The target was a putative pterin-4-alpha-carbinolamine dehydratase.

Target sequence: MADLASRECVPCRGGVPPLTGEEIGKLLPQLKGWEVVDEHHLKKTLKFSNFRESQNFVNRVGDLAEEQRHHPEICFGWGVAEITIWTHKIDGLTESDFVLAAKIDRLSEA

Starting antibody Fv, numbered sequentially along each chain: VH: QVQLVQSGAEVKKPGASVKVSCKAFGYWFTKGYIHWVRQAPGQGLEWVGWIVIRIGDPNYAQKFQGRVTMTRDTSISTAYMELSRLRSDDTAVYYCARNPNGGLELDIWGQGTMVTVSS VL: DIQMTQSPSSVSASVGDRVTIACRASESIKSRLNWYQQRPGKAPQLLIYAASKLHSGVPSRFSGSGSGTDFTLTINSLQPEDFATYYCQQTFKKPLTFGGGTKLEIK

This is the structural model for those sequences.
């Protein structure tokens, strides 16, 4: 089917509805290891061998976020990164949040 | 336990403004939106707009754009709707209602506030 | 704006009857359709969301169906407390318009 990772994030102007629980349920299975919290945000924790590897991954996510003009919250440390994604303008989830998550999954696979 | 409690009835003259309050109890007020819906006597429901509580961003039906202002005060869990330049056809019961978990179904409604505009 | 047309505007029925209320959107709203019940003098109450999902605490005699432009609320085995006005609402794009309402009167 259409690959989420091949799509582009679309800027949110506000005033659009957030994704419904049904829409979320159709998108979430296309992601790997992401959790939907309170129908509000996506969260994923990734593990690495050391601080340098987690830092390098976070930097790659940062470059991707800048390219997509859609930015996650990132917390990382020795051997761990936690990535949180939502659309601030609507205080909830849009398709672009899932697109970004799928692109991050590709970074992990490469 | 979860409820929305609105301010009392108002009687206004044409050209005045009214501000209705909607205080939330029993849930995390900053999660989700508050919507405003009005109902003229003997008539159906009309959506006025919503406000995204966490960021304070309102969105109005175009019919009310320029006359309505929706705000909130998160410190007292209260949303407000102000309607200016009132006219007789603004006479209605004004309801606040919330959508749960970022959805748009209105699962909890306030009791309504009657606003009467008469000369 | 998306126009929401309800039919009929009123209906009389007896306890135990099956009642069907229709709601039609002027353009596709997919499944973003809610149903509300409003008893006289009271605020509306949510019955159905996402066209067919029953809200918590709503009796199972209520059901919703449809997608796109044509939607139906069905009440099986009508009860005396079902005397009310019913509204559909689309949540596909703002303004989040309501239908004109259907008044259900118990014979």
């Amino acid at each position: 089917m259409a690959d989420l990772a091949s799509r582009e994030c679309v800027p949110c102007r506000g005033g659009v509805p957030p994704l419904t629980g049904e829409e979320i349920g159709k998108l979430l299975p296309q992601l790997k290891g992401w959790e939907v919290v309170d129908e509000h945000h996506l969260k994923k924790t990734l593990k690495f061998s050391n601080f340098r590897e987690s830092q390098n991954f976070v930097n790659r996510v940062g470059d991707l976020a800048e390219e997509q003009r859609h930015h996650p919250e990132i917390c990382f440390g020795w051997g761990v990164a936690e990535i949180t994604i939502w659309t601030h303008k609507i205080d909830g989830l849009t398709e672009s949040d899932f697109v970004l998550a799928a692109k991050i999954d590709r970074l992990s696979e490469a | 336990q979860v409820q929305l409690v609105q301010s009392g009835a108002e009687v206004k003259k044409p050209g005045a403004s009214v501000k209705v309050s909607c205080k939330a109890f029993g849930y995390w007020f900053t999660k989700g939106y508050i919507h405003w819906v009005r109902q003229a006597p003997g008539q159906g429901l009309e959506w006025v707009g919503w406000i995204v509580i966490r960021i304070g961003d309102p969105n109005y039906a175009q019919k009310f754009q320029g006359r309505v202002t929706m705000t909130r005060d998160t410190s007292i869990s209260t949303a407000y709707m102000e309607l200016s330049r009132l006219r007789s056809d603004d006479t209605a019961v004004y309801y606040c209602a919330r959508n749960p978990n970022g959805g748009l179904e209105l699962d909890i409604w306030g009791q309504g506030t009657m606003v009467t505009v008469s000369s | 704006d998306i126009q929401m047309t309800q039919s009929p505007s009123s209906v009389s029925a007896s306890v135990g009857d099956r009642v069907t209320i229709a709601c039609r959107a002027s353009e596709s709203i997919k499944s973003r359709l809610n149903w509300y019940q409003q008893r006289p003098g009271k605020a509306p109450q949510l019955l159905i969301y996402a066209a067919s999902k029953l809200h918590s605490g709503v009796p199972s005699r209520f059901s919703g169906s449809g997608s796109g432009t044509d939607f139906t609320l069905t009440i099986n085995s009508l009860q005396p407390e079902d005397f009310a006005t019913y509204y559909c609402q689309q949540t596909f794009k703002k303004p989040l318009t309501f239908g004109g309402g259907t008044k259900l009167e118990i014979k």

All structures and outcomes were computed predictions, and none was confirmed by experiment.

The first candidate, carrying isoleucine in place of light-chain Lys94, outperformed the starting design in predicted binding. In CDR-L3, the lysine had only grazed target Gly15, whereas isoleucine settled against it, although light-chain Arg32 lost contact with target Pro17. Glycine leaves its backbone exposed, and a compact, branched side chain may have covered it better. This candidate became the parent sequence.

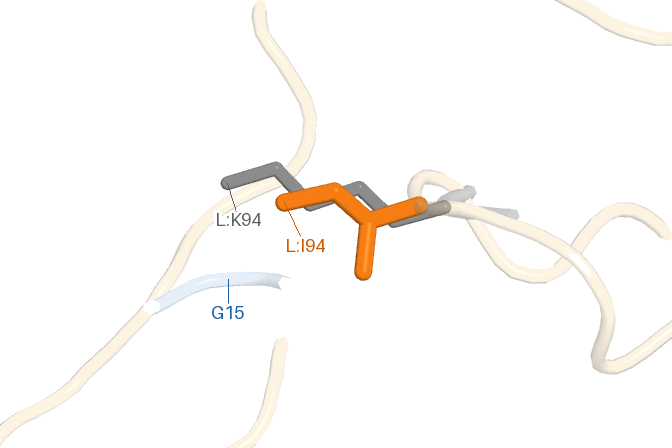
Isoleucine (new side chain, orange) in place of light-chain Lys94 (old side chain, gray), beside Gly15 of the target (blue). These views use one predicted model apiece and draw its polar contacts as dashes; the text follows the consensus of the predictions, so the two can differ.

Putting isoleucine in place of heavy-chain Arg54 lowered predicted affinity. Both side chains rested against target Asp91 from CDR-H2, but only arginine formed a salt bridge with it. Losing that charge pair probably outweighed a new contact between heavy-chain Tyr33 and target Ile90. Arg54 stayed.

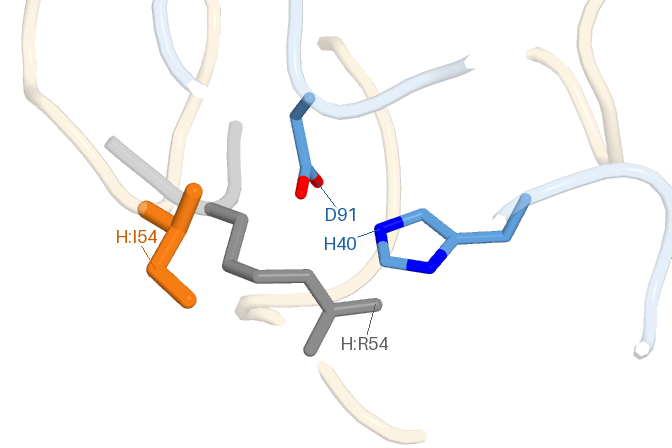
Isoleucine in place of heavy-chain Arg54, with target His40 and Asp91.

With arginine in place of heavy-chain Asn101, binding was expected to be better. This CDR-H3 position lay against target Glu39 before and after the swap, and no salt bridge appeared, so the contacts did not explain the gain. A larger side chain may simply have covered more surface. Arg101 was carried forward.

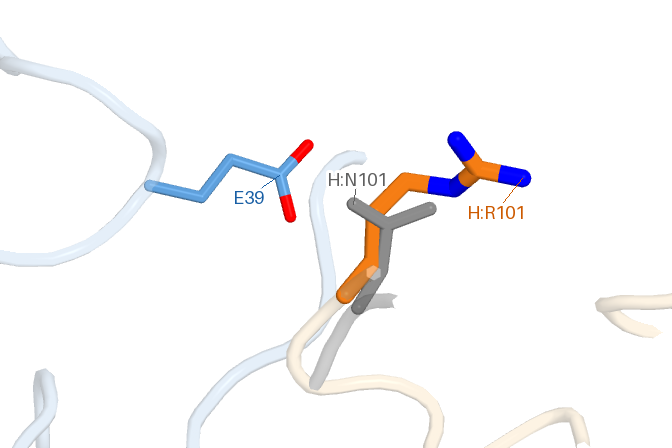
Arginine in place of heavy-chain Asn101, with target Glu39.

A candidate with glutamate in place of heavy-chain Lys31 underperformed the parent sequence in modelled binding. The CDR-H1 lysine had leaned on target Asp38, while glutamate found no lasting partner, plausibly because the two acids repelled each other. Heavy-chain Arg101 gained contacts with target Asp38 and His40, and heavy-chain Asn59 bonded to the backbone of target Gly15, but these did not compensate. The swap was dropped.

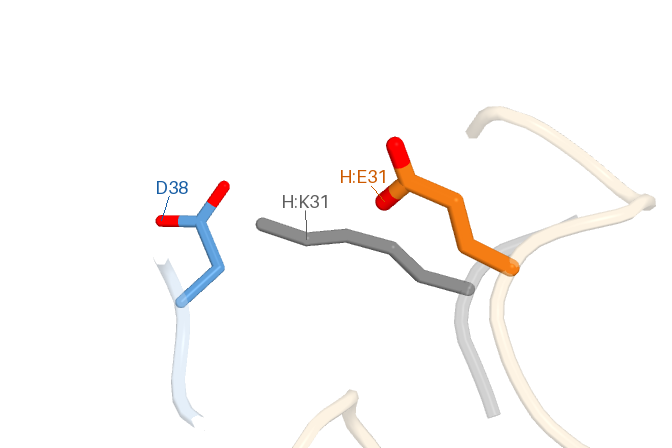
Glutamate in place of heavy-chain Lys31, with target Asp38.

Together, glutamine in place of heavy-chain Ile55 and isoleucine in place of light-chain Arg32 sharply lowered predicted affinity. Ile55, in CDR-H2, had touched target Lys89. Arg32, in CDR-L1, had held the target through a hydrogen bond to the Pro18 backbone, contact with Thr20 and a salt bridge to Glu23. Isoleucine could supply neither polar interaction, but the complex could not be modelled reliably and the pairing left each swap's share unknown. Neither was kept.

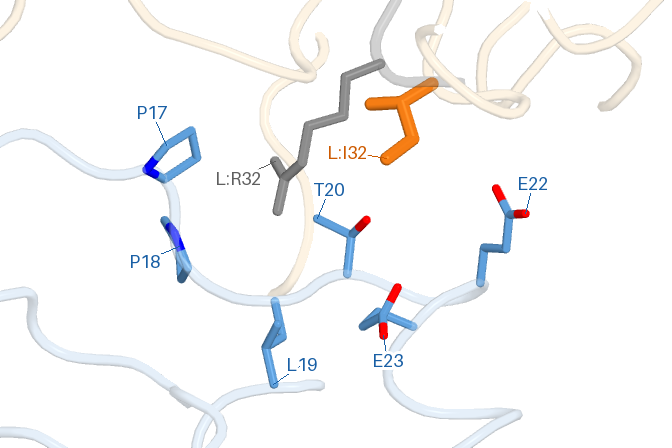
Isoleucine in place of light-chain Arg32, with target Pro18, Thr20, Glu23 and their neighbours.

With phenylalanine in place of heavy-chain Leu104, binding was predicted to be much poorer. Both residues lay against target Pro17 and Pro18 from CDR-H3, but the surroundings shifted. Heavy-chain Trp50 lost target Gly15 and Val16, while heavy-chain Tyr33, Val52 and Asn59 picked up other contacts. The rigid ring may have been too bulky to fit without displacing the target loop, and Leu104 remained.

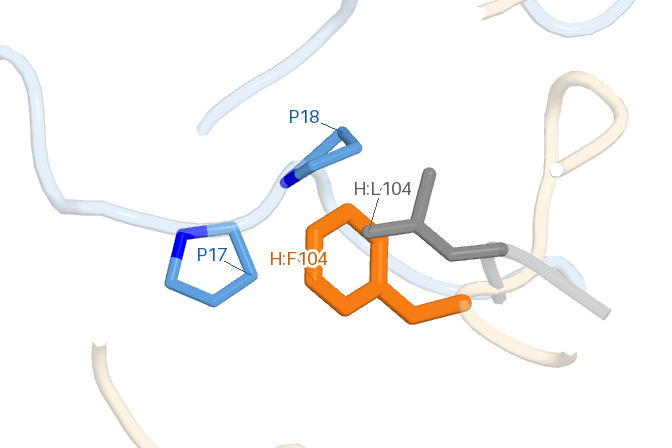
Phenylalanine in place of heavy-chain Leu104, with target Pro17 and Pro18.

The candidate combining arginine in place of heavy-chain Lys31 with valine in place of heavy-chain Gly102 fell short of the parent sequence in predicted binding. Arginine turned the contact with target Asp38 into a salt bridge. In CDR-H3, valine pressed against target Pro18, Leu19, Thr20 and Glu39, which glycine had only skimmed. These closer contacts may have reflected crowding, although neither swap was tested alone. Both were set aside.

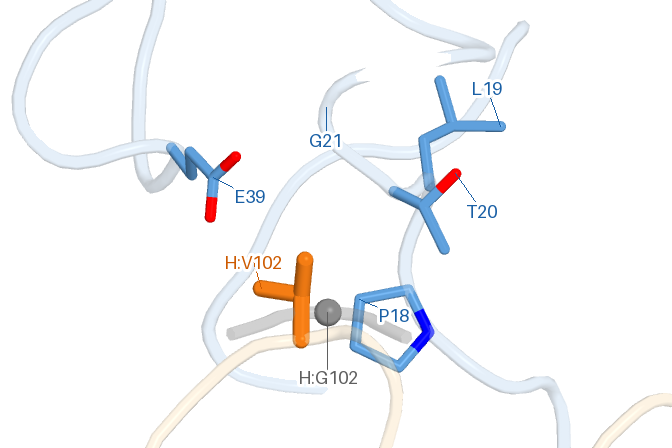
Valine in place of heavy-chain Gly102, with target Pro18 through Gly21 and Glu39.

Introducing proline in place of heavy-chain Tyr33 and arginine in place of heavy-chain Gly102 greatly reduced computed affinity. The CDR-H1 tyrosine had rested on target Pro18 and hydrogen-bonded to the backbone of target Ile90. Proline removed both its aromatic ring and its hydroxyl, while arginine added bulk where even glycine brushed the target. Either could have done the damage, and no dependable binding arrangement emerged to inspect. The parent sequence stood.

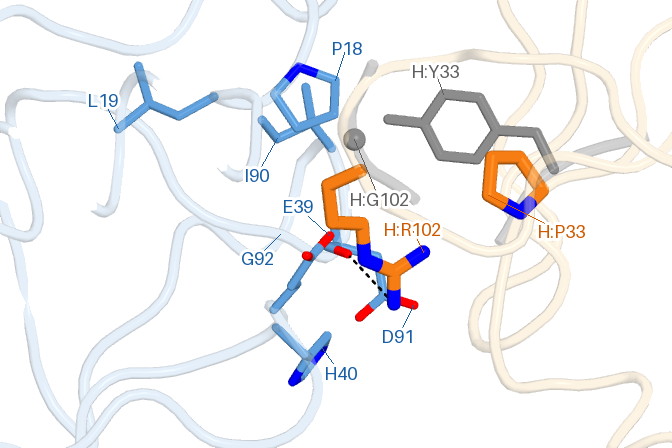
Proline in place of heavy-chain Tyr33 and arginine in place of heavy-chain Gly102, with target residues including Pro18, Glu39 and Ile90.

With histidine in place of heavy-chain Arg54, binding was expected to be poorer. Histidine kept the contact with target Asp91 but lost the salt bridge, just as isoleucine had. Since histidine is shorter and mostly uncharged at neutral pH, this again suggested that the position needed a positive charge within reach of the acid. Arginine was retained.

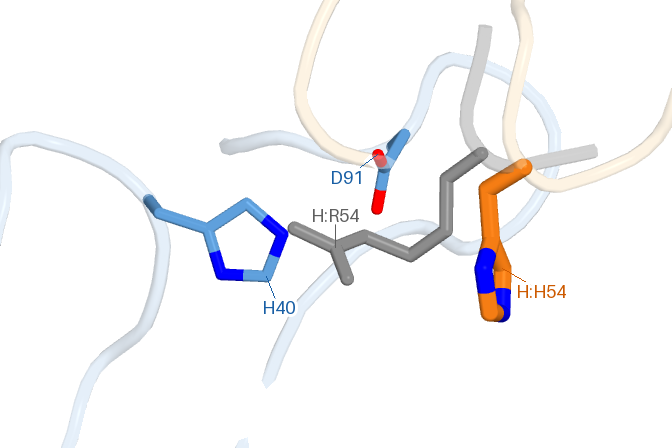
Histidine in place of heavy-chain Arg54, with target His40 and Asp91.

The binder carrying isoleucine in place of heavy-chain Gly102 fell far behind the parent sequence in modelled binding. Glycine had sat lightly along target Pro17 through Thr20 and Glu39, whereas isoleucine engaged only Glu39. Heavy-chain Trp50 also traded target Val16 for Pro17. This lone swap suggested that the position had little room, or needed a backbone shape that glycine adopts easily. Gly102 stayed.

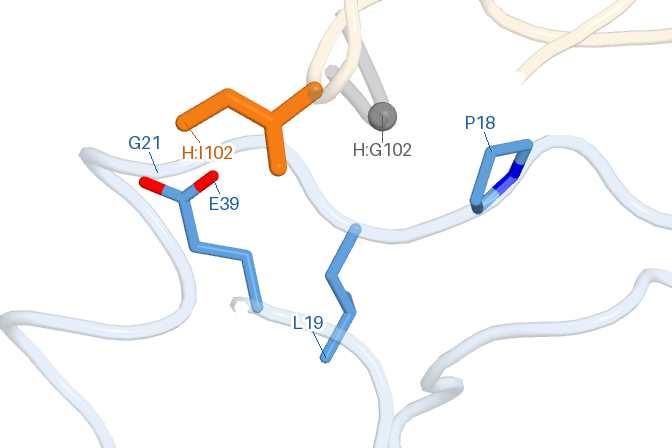
Isoleucine in place of heavy-chain Gly102, with target Pro18, Leu19, Gly21 and Glu39.

Tyrosine in place of heavy-chain Arg101 left predicted affinity about unchanged. The ring gave up target Glu39 to lie against target Asp38, His40 and Asp91, with a hydrogen bond to Asp91, and heavy-chain Tyr33 gained contact with target Ile90. Positive charge therefore seemed dispensable here, with either large side chain finding its own partners. The parent sequence kept arginine.

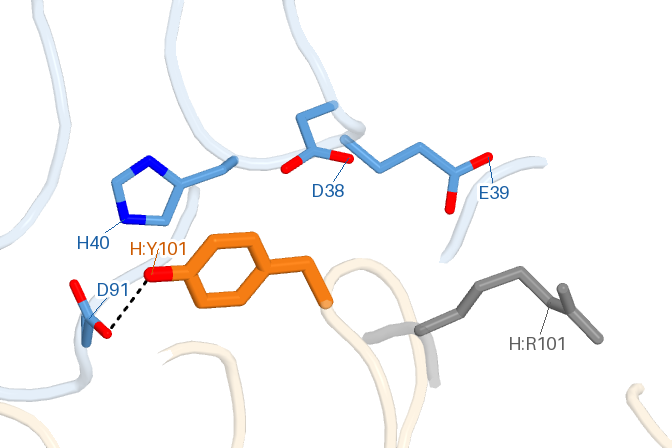
Tyrosine in place of heavy-chain Arg101, with target Asp38, Glu39, His40 and Asp91.

With leucine in place of light-chain Ile94, binding was predicted to be weaker. Leucine still met target Gly15, but heavy-chain Trp50 lost its own contact with that residue. Because the two isomers differ only in branching, shape appeared to matter beyond hydrophobicity. Isoleucine was kept.

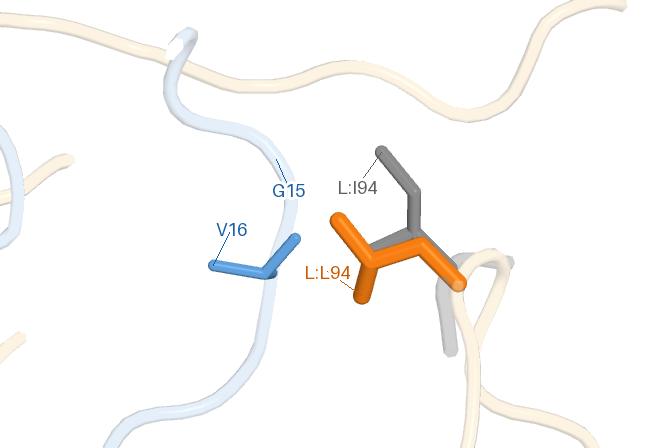
Leucine in place of light-chain Ile94, with target Gly15 and Val16.

A candidate with glutamine in place of light-chain Arg32 underperformed the parent sequence by a wide margin in predicted binding. It could not be placed reliably on the target, so its contacts were unknown. Shorter and neutral, glutamine could not reproduce the salt bridge to target Glu23, and may also have missed target Thr20 and the Pro18 backbone. Losing this arginine could thus have accounted for the earlier double swap's result as well. Arg32 remained.

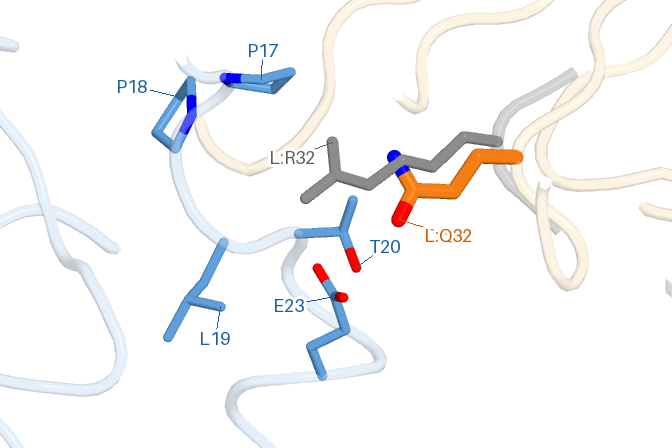
Glutamine in place of light-chain Arg32, with target Pro17 through Thr20 and Glu23.

Asparagine in place of heavy-chain Lys31 lowered computed affinity. Like glutamate, it lost hold of target Asp38. Heavy-chain Arg101 formed a salt bridge with that acid and reached target His40, without making up the difference. Since a neutral residue also fared worse, lysine's reach or charge probably helped in its own right, and it was retained.

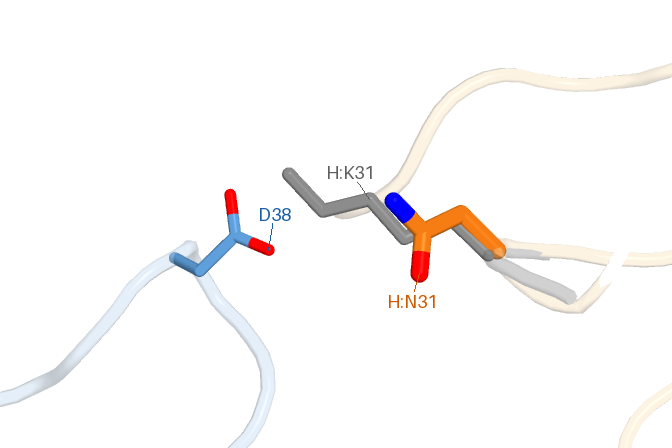
Asparagine in place of heavy-chain Lys31, with target Asp38.

With glutamine in place of heavy-chain Asp57, binding was expected to be comparable. The CDR-H2 salt bridge to target Lys89 dwindled to a glancing contact. That charge pair apparently contributed little, perhaps because its attraction barely repaid the cost of shedding water. The swap was not adopted.

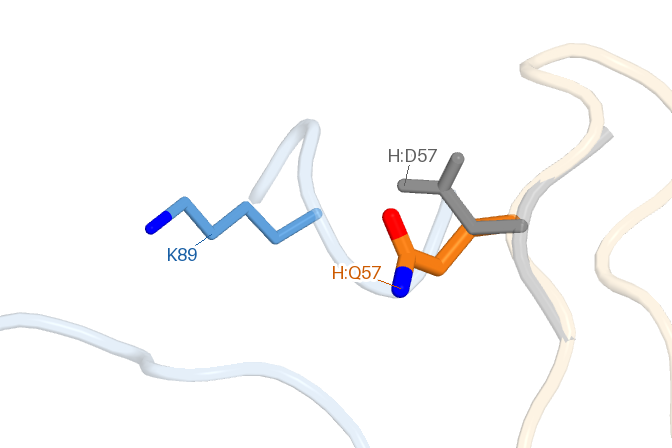
Glutamine in place of heavy-chain Asp57, with target Lys89.

The candidate carrying threonine in place of heavy-chain Trp28 and asparagine in place of heavy-chain Ile55 outperformed the parent sequence in predicted binding. Position 28, in CDR-H1, made no persistent target contact in either form. Isoleucine had merely rested against target Lys89, whereas asparagine hydrogen-bonded to the backbone of target His88 and Lys89. Heavy-chain Tyr33, Asp57 and Asn59 added interactions with target Ile90, Lys89 and Gly15, respectively, while heavy-chain Trp50 lost target Val16. The amide's backbone bonds offered a plausible explanation, but neither swap could be credited alone. Both entered the parent sequence.

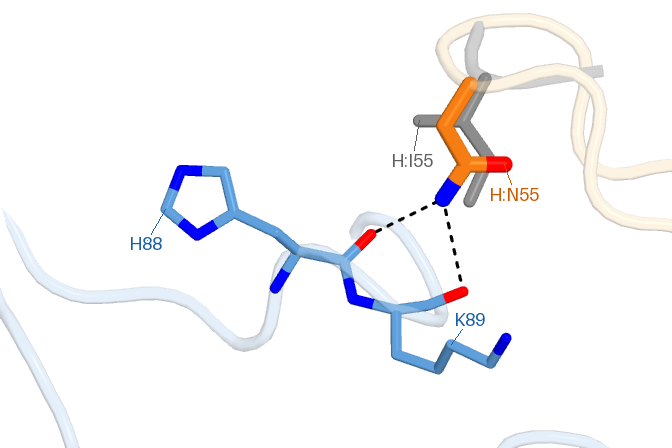
Asparagine in place of heavy-chain Ile55, with target His88 and Lys89.

Lysine in place of light-chain Phe92 kept modelled affinity about the same. Both side chains only brushed target Pro17 from CDR-L3, which probably explained why exchanging an aromatic ring for a charge mattered so little. Phe92 was left in place.

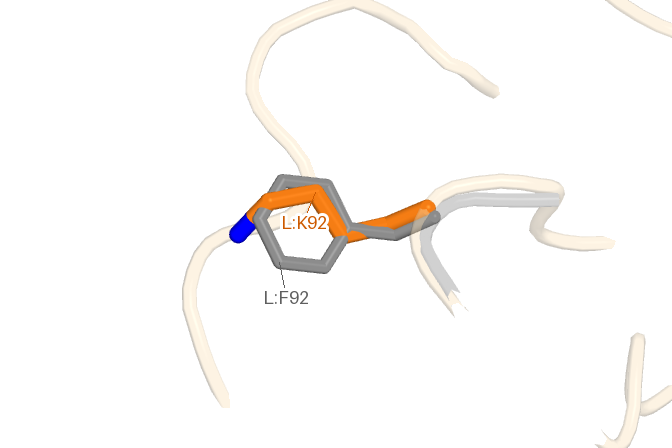
Lysine in place of light-chain Phe92, with no target residue near enough to be drawn.

The best design overall combined light-chain Ile94 with heavy-chain Thr28, Asn55 and Arg101. It was predicted to bind far better than the starting design, and its interface was modelled with confidence.

Its sequence was: VH: QVQLVQSGAEVKKPGASVKVSCKAFGYTFTKGYIHWVRQAPGQGLEWVGWIVIRNGDPNYAQKFQGRVTMTRDTSISTAYMELSRLRSDDTAVYYCARNPRGGLELDIWGQGTMVTVSS VL: DIQMTQSPSSVSASVGDRVTIACRASESIKSRLNWYQQRPGKAPQLLIYAASKLHSGVPSRFSGSGSGTDFTLTINSLQPEDFATYYCQQTFKIPLTFGGGTKLEIK

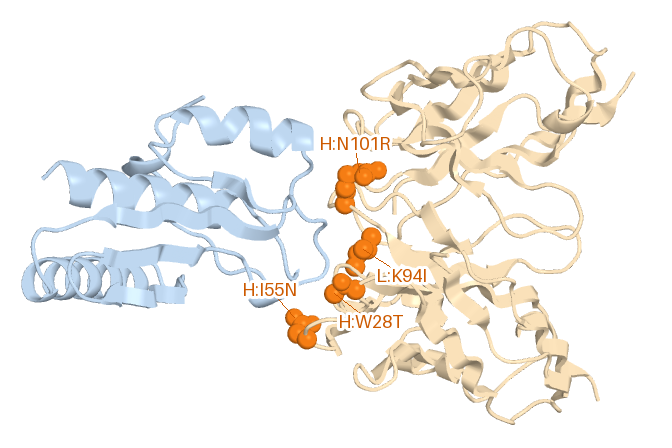
The whole final complex, with the target pale blue, the binder pale orange and the side chains that differ from the start as orange spheres.

Taken together, the predictions favored long, positive side chains facing the target's acids: light-chain Arg32 at Glu23 above all, then heavy-chain Arg54 at Asp91 and heavy-chain Lys31 at Asp38. Along the target loop from Gly15 to Pro18, they favored closely fitted hydrophobic residues, namely light-chain Ile94 and heavy-chain Leu104, alongside heavy-chain Trp50 and Tyr33. The preferred design also hydrogen-bonded to the target backbone through heavy-chain Tyr33, Asn55 and Asn59, although no swap isolated those bonds. Heavy-chain position 101 accepted either arginine or tyrosine, and heavy-chain Asp57 and light-chain Phe92 each tolerated the one replacement tried.

The predictions disfavored removing the positive charge at light-chain Arg32 or at heavy-chain Arg54 or Lys31, enlarging heavy-chain Leu104 to phenylalanine, and shifting the branch of light-chain Ile94. They also favored leaving heavy-chain Gly102 alone, since every candidate with a larger residue there scored worse, even one that touched the target more closely.